The target was type II secretion system protein I from Serratia marcescens.

Target sequence: MRSLSAIEAKTVALWVADNQLTLLQLDPRPPTLAWHSGTTVMAGETWHWRYRGRETSDAGMRAIAIEVRRDPQDRNALVEMLTYRALP

Starting nanobody, numbered sequentially along the chain: QVQLQESGGGLVQAGGSLRLSCVASGRISSNNLNVWFRQAPGKERKFVAAIGPSLTVYAESVKGRFTISRDNAKNTVHLQMNSLKPEDTAVYYCHSLDPESKEQYWGKGTQVTVSS

Here is the predicted structure of the unmutated complex.
């Protein structure tokens, strides 16, 4: 089994985050403020993601924080990002 | 066979701007994740910015100064670099992940040099 290099792993982790955001945009329910966790298999490895909604100063807008890790026990996520979604 | 070619690098004074382009020679889907990395002399290659179907993300050191964009009709990804600093001096690499084939493609890099 071939290991991904650190740069290859960063790119796959970014893709995992993008994939989760795409799925969240298809769900009419905005994400809650609690962490939601799961996995995605990509490039022969299991990637561990979690996301949550965060309140903003704009009641019509919700922030989404998402993290992706190769090892779920890692202190630091390989990808950490914040994006925004309009509320219905 | 996808090949990536960067252009738009060069020498610029601090505070100036450059626009990098990355052109793909083969089919590159709008579903690909496209990334810019950079490598400063004596340092490891580092993430700069990424654009995918749903996300646009920047390294903290470039937020507010750099903008990544994609022109799907032209198979081209751009990096607009404004308010350049000497710390931005590096070789900039274009990178693409095809989620269907799982293949990753790299360009050969373009040099950006920012003088004081």
């Amino acid at each position: 089994m071939r290991s991904l290099s650190a740069i290859e792993a960063k790119t796959v982790a970014l893709w995992v985050a993008d994939n989760q955001l795409t799925l969240l945009q298809l769900d009419p329910r905005p994400p809650t403020l609690a962490w939601h966790s799961g996995t995605t298999v990509m490039a022969g490895e299991t990637w561990h993601w979690r996301y949550r909604g965060r309140e903003t100063s704009d009641a019509g807008m919700r922030a989404i924080a998402i993290e992706v890790r190769r090892d779920p026990q890692d202190r630091n996520a390989l990808v950490e990002m914040l994006t925004y979604r309009a509320l219905p | 066979q996808v090949q990536l070619q960067e252009s738009g690098g060069g020498l610029v004074q601090a505070g100036g701007s450059l626009r990098l382009s990355c052109v793909a020679s083969g089919r590159i889907s709008s579903n690909n994740l496209n990334v810019w990395f950079r490598q400063a002399p004596g340092k490891e290659r580092k993430f700069v910015a990424a654009i995918g179907p749903s996300l646009t993300v920047y390294a903290e050191s470039v937020k507010g100064r750099f903008t990544i964009s994609r022109d799907n009709a032209k198979n081209t990804v751009h990096l607009q670099m404004n308010s350049l600093k000497p710390e931005d001096t590096a070789v900039y690499y274009c990178h693409s992940l095809d989620p269907e084939s799982k293949e990753q493609y790299w360009g050969k890099g373009t040099q950006v040099t920012v003088s004081s």

All structures and binding effects described here came from computation, not from experiment.

The first mutant carried Lys102→Glu in the binder's CDR3, where lysine had rested against the target's Met42. The edit was predicted to strengthen binding greatly, and the mutant became the template. Glutamate kept Met42, reached the target's Ala43 and hydrogen-bonded to its backbone, probably anchoring CDR3 to that target loop.

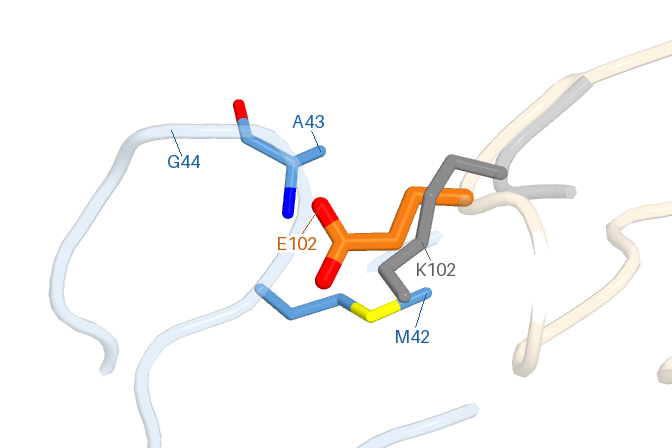
Lys102→Glu beside the target's Met42, Ala43 and Gly44, with the old side chain gray, the new one orange and target residues blue. Only one of the repeated predictions is pictured each time, with dashes for its possible hydrogen bonds; some don't hold up in repeat predictions, and the text doesn't count them.

Next came Pro53→Arg in CDR2 and Leu97→Phe in CDR3. Proline had grazed the target's Asp18 and Thr22, while leucine lay against its Thr11, Val12, Trp15 and Met42. The pair was expected to enhance affinity and was carried forward. Arg53 made a backbone hydrogen bond to Asp18 and leaned on Thr22, and the binder's Asn31 gained a backbone bond to Trp15. Phe97 kept leucine's partners, perhaps filling that hydrophobic patch better, but neither edit could be credited alone.

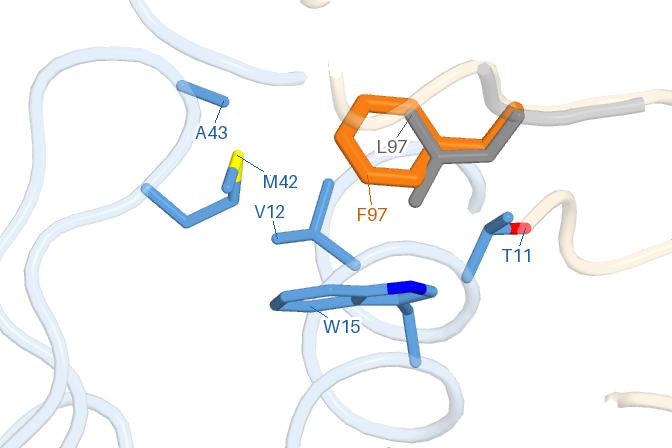
Leu97→Phe among the target's Thr11, Val12, Trp15 and Met42.

Pro99→Tyr and Glu102→Gly replaced CDR3 residues that touched the target's Trp15 and its Met42–Ala43 stretch, respectively. Binding was predicted to weaken, so the template stayed. Tyr99 added Met42, but Gly102 had no lasting contact, and losing the bond to Ala43 plausibly outweighed the gain.

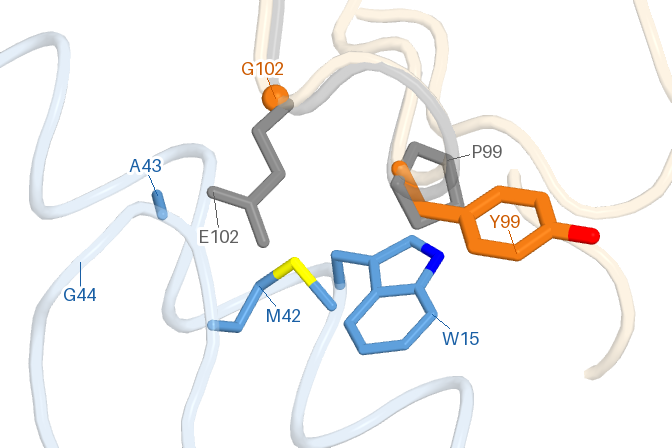
Pro99→Tyr and Glu102→Gly near the target's Trp15, Met42 and Ala43.

Asn31→Thr altered a CDR1 residue with a backbone hydrogen bond to the target's Trp15. Expected affinity was essentially unchanged, and asparagine was retained. Threonine made the same bond, which apparently did not require the amide side chain.

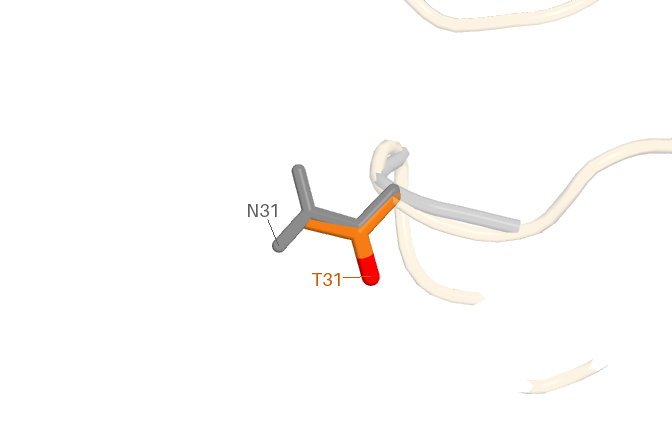
Asn31→Thr, with no target residue near enough to be drawn.

Gly52→Phe, at a CDR2 position skimming the target's Asp18, was combined with Phe97→Leu at the patch around its Trp15. This mutant was predicted to weaken binding severely and was dropped. No reliable complex could be modelled. Since earlier designs had accommodated Leu97, the likelier cause was a ring forced into the space of a glycine.

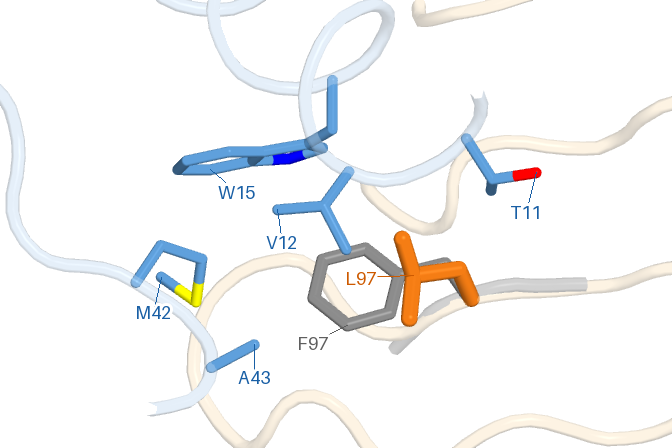
Phe97→Leu overlaid on the template's pose, near the target's Thr11, Val12, Trp15 and Met42.

Gln104→Tyr changed a CDR3 residue that touched the target's Glu8 and hydrogen-bonded to its backbone. Predicted binding held about level, and the edit was not adopted. Tyrosine lay against Glu8 and Val12 without that bond, so added packing may have merely offset the polar loss.

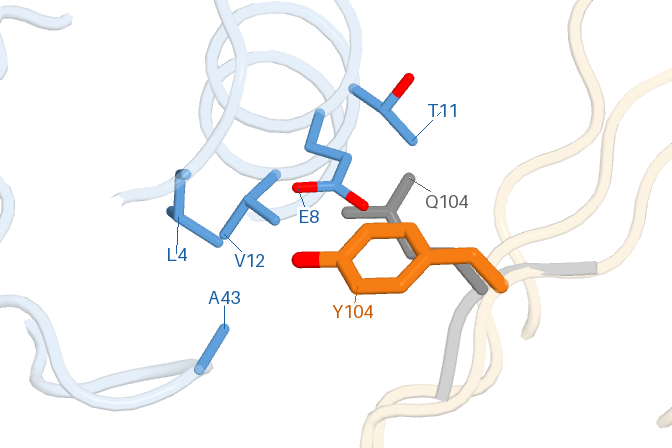
Gln104→Tyr near the target's Leu4, Glu8, Thr11 and Val12.

In CDR2, Leu55→Phe enlarged a residue nestled against the target's Ala17, Asp18 and Met81, with a backbone bond to Asp18. It was expected to reduce affinity, and leucine stayed. The ring preserved those contacts and added Leu14 and Leu21, so the contacts did not explain the decline.

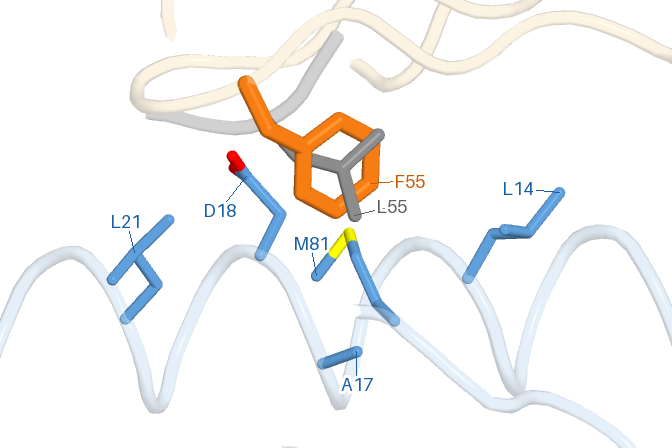
Leu55→Phe among the target's Leu14, Ala17, Asp18, Leu21 and Met81.

Another mutant combined Asn31→Ser, Ser54→Asn and Phe97→Ser. Asn31 and Phe97 had both engaged the target's Trp15, while Ser54 in CDR2 touched its Leu21 and bonded to Asp18, Thr22 and Gln25. A large reduction in affinity was expected, leaving the template in place. Ser31 lost its bond to Trp15 and Asn54 the one to Gln25. Ser97 bonded to Trp15 but abandoned Thr11, Val12 and Met42, and the binder's His95 lost its bond to Thr11. Emptying the hydrophobic patch probably contributed.

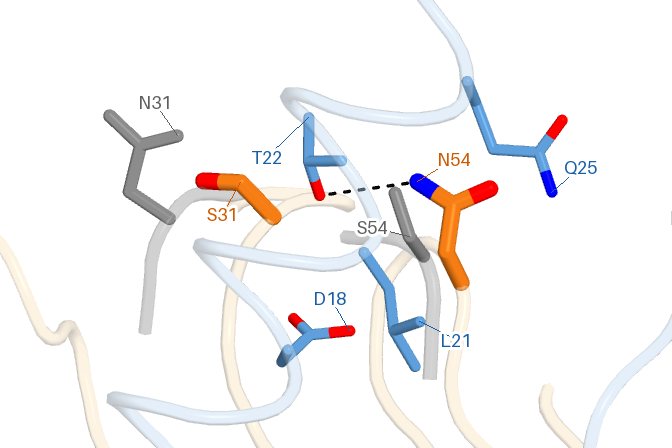
Ser54→Asn and Asn31→Ser, with the target's Asp18, Leu21, Thr22 and Gln25.

Asn31→Asp, Phe97→Trp and Glu102→Phe together altered the residues facing the target's Trp15, Met42 and Ala43. They were predicted to weaken binding sharply and were discarded. Trp97 retained phenylalanine's partners, but Asp31 only brushed Trp15, Phe102 kept just Met42, and the binder's Gln104 no longer bonded to Glu8. The aromatic bulk seemingly could not replace the lost hydrogen bonds.

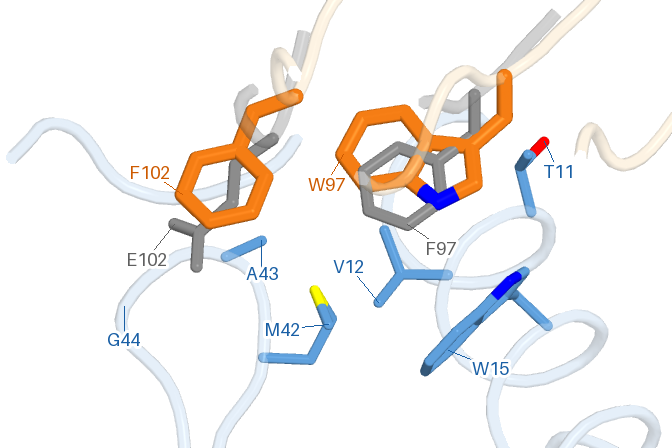
Phe97→Trp and Glu102→Phe near the target's Val12, Trp15, Met42 and Ala43.

Arg53→Asp reversed the charge of a residue that touched the target's Thr22 and made a backbone bond to its Asp18. Affinity was expected to fall steeply, so arginine remained. The mutant yielded no dependable binding pose, plausibly because its new carboxylate was repelled by Asp18.

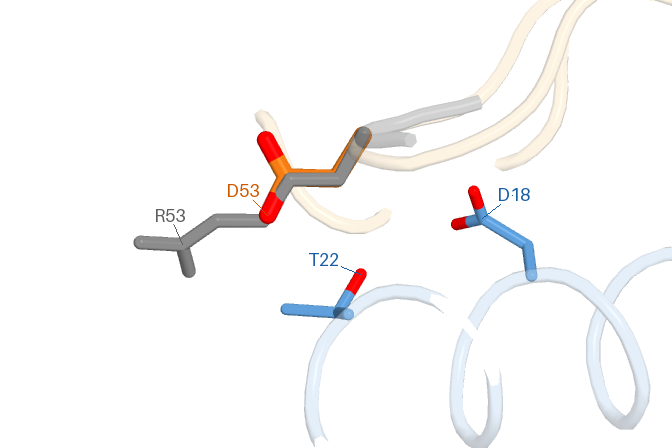
Arg53→Asp superimposed on the template's pose, beside the target's Asp18 and Thr22.

Asn32→Thr, at a CDR1 position without a stable contact, accompanied Ser54→Leu and Gln104→Asn, whose original side chains bonded to the target's Thr22 and Gln25 and to its Glu8 backbone, respectively. The combination was predicted to weaken binding and was set aside. Thr32 stayed off the target, and Leu54 and Asn104 remained in contact but lost those bonds. A new bond from the binder's Trp106 to Glu8 apparently did not compensate.

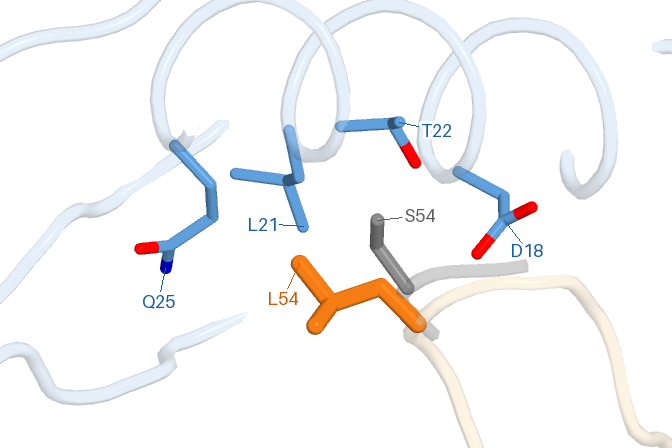
Ser54→Leu near the target's Asp18, Leu21, Thr22 and Gln25.

Ala50→Leu and Leu55→Phe added bulk to CDR2, where alanine had lightly touched the target's Leu14 and leucine met its Ala17, Asp18 and Met81. The mutant was expected to reduce affinity drastically and was not kept. Its placement on the target was uncertain. Phe55 alone had still given a modelled complex, which suggested crowding from Leu50 or from the two together.

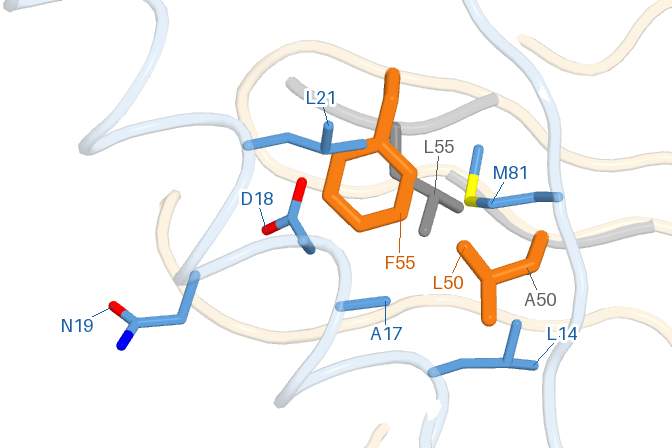
Leu55→Phe and Ala50→Leu overlaid on the template's pose, near the target's Leu14, Ala17, Asp18 and Met81.

Val35→His changed a CDR1 residue just reaching the target's Thr11, and Arg53→His the one beside its Asp18 and Thr22. Much weaker binding was predicted, and the template stood. His35 pressed against Thr11 and His53 gained a bond to Thr22. However, the binder's Phe47 lost Leu14, Leu55 lost Met81 and His95 lost its bond to Thr11, as though the new contacts had displaced better ones.

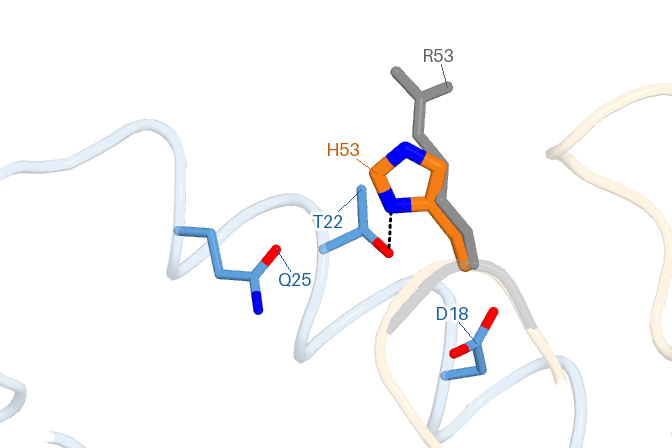
Arg53→His near the target's Asp18, Thr22 and Gln25.

Thr56→Ile and Val57→Ser in CDR2 were tested with Gln104→Phe. Threonine had made no persistent contact, valine touched the target's Met81, and glutamine bonded to its Glu8 backbone. These edits were expected to enhance affinity, and the mutant became the template. Ile56 only grazed Met81 and Ser57 only grazed Leu14, whereas Phe104 spread across Leu4, Glu8, Thr11 and Val12. That broader packing may have helped, but it was not isolated, and tyrosine alone there had made little difference.

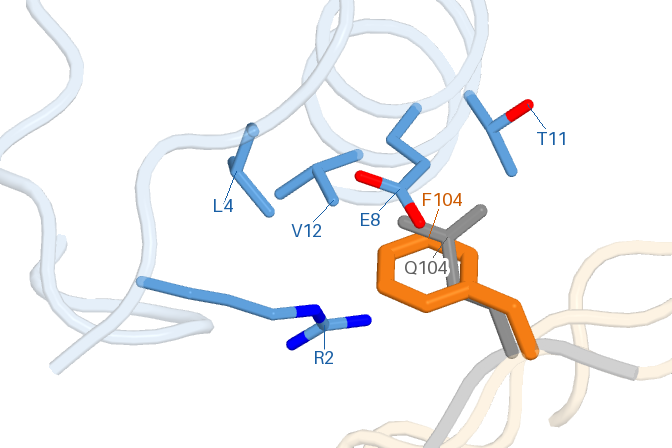
Gln104→Phe near the target's Leu4, Glu8, Thr11 and Val12.

Leu33→Ile reshaped a CDR1 side chain lying against the target's Thr11, Leu14 and Trp15. Predicted binding scarcely moved, and leucine was kept. Isoleucine gave up Thr11 but held Leu14 and Trp15, suggesting that either aliphatic shape suited this spot.

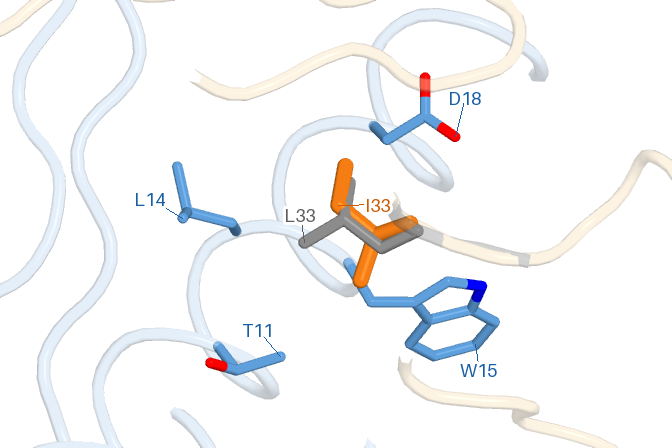
Leu33→Ile beside the target's Thr11, Leu14 and Trp15.

Leu33→Tyr, Leu55→Asn and Phe97→Leu replaced hydrophobic residues covering the target's helix from Thr11 to Asp18, along with its Met42 and Met81. They were predicted to weaken binding greatly and were not adopted. Tyr33 traded Thr11 for Asp18, Asn55 lost Leu14 and Ala17, and the binder's Asn31 lost its bond to Trp15. Leu97 kept the same partners, so disturbed packing at positions 33 and 55 was a plausible contributor.

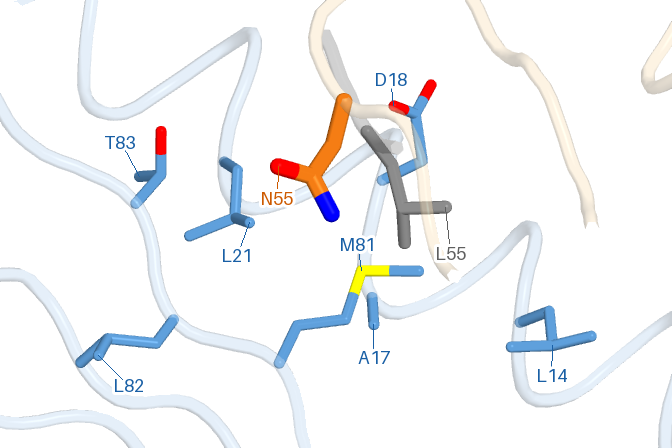
Leu55→Asn near the target's Leu14, Ala17, Asp18, Leu21 and Met81.

Glu102→Gln removed the charge from the residue that touched the target's Met42 and bonded to its Ala43 backbone. Affinity was expected to stay much the same, and glutamate remained. Glutamine preserved both interactions, implying that the hydrogen bond mattered more than a negative charge.

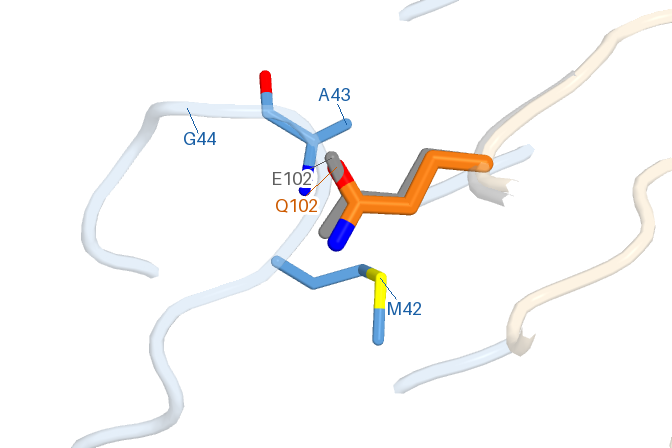
Glu102→Gln beside the target's Met42, Ala43 and Gly44.

Ser54→Gln, Leu55→His and Glu102→Trp changed residues that had engaged the target's Thr22 and Gln25, its Leu14 and Ala17, and its Ala43 backbone, respectively. The set was expected to reduce affinity markedly and was dropped. His55 formed bonds to Asp18, Gln25 and Thr83 but left Leu14 and Ala17, and Gln54 lost serine's side-chain bonds. Trp102 covered Met42 through Gly44 without bonding to Ala43. The many new contacts seemingly fitted less well than those they replaced.

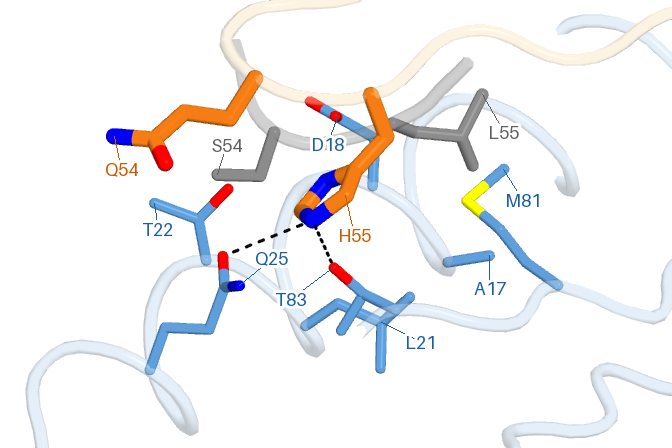
Leu55→His and Ser54→Gln near the target's Asp18, Leu21, Thr22, Gln25 and Thr83.

The best design overall carried Pro53→Arg, Thr56→Ile, Val57→Ser, Leu97→Phe, Lys102→Glu and Gln104→Phe. It was predicted to bind far more strongly than the starting nanobody, with a confidently modelled interface.

Final sequence: QVQLQESGGGLVQAGGSLRLSCVASGRISSNNLNVWFRQAPGKERKFVAAIGRSLISYAESVKGRFTISRDNAKNTVHLQMNSLKPEDTAVYYCHSFDPESEEFYWGKGTQVTVSS

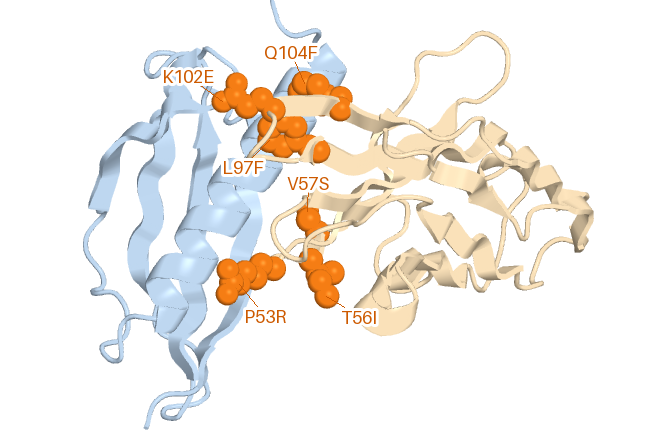
The final complex, with the target pale blue, the binder pale orange and side chains that differ from the start as orange spheres.

The predictions favored a binder that covered the target's helix with hydrophobic side chains and secured both ends with hydrogen bonds. The best design placed Leu33, Phe97 and Pro99 around the target's Trp15, Leu55 between its Ala17 and Met81, and Phe104 by its Leu4 and Val12. Isoleucine served equally at position 33. The binder's Phe37, Arg45 and Trp106 met the target's Ile7, Phe47 its Lys10 and Leu14, and His95 its Thr11, though none of these was varied.

For polar contacts, the predictions favored glutamate or glutamine at binder position 102 to bond to the target's Ala43 backbone, a small serine at 54 for its Thr22 and Gln25, and arginine at 53 beside its Asp18. They argued against aspartate at 53 and phenylalanine at 55. On the weaker evidence of combined edits, they also discouraged bulk at 35, 50 and 52, polar residues at 55 and 97, and giving up the hydrogen bond at 102 for extra contact.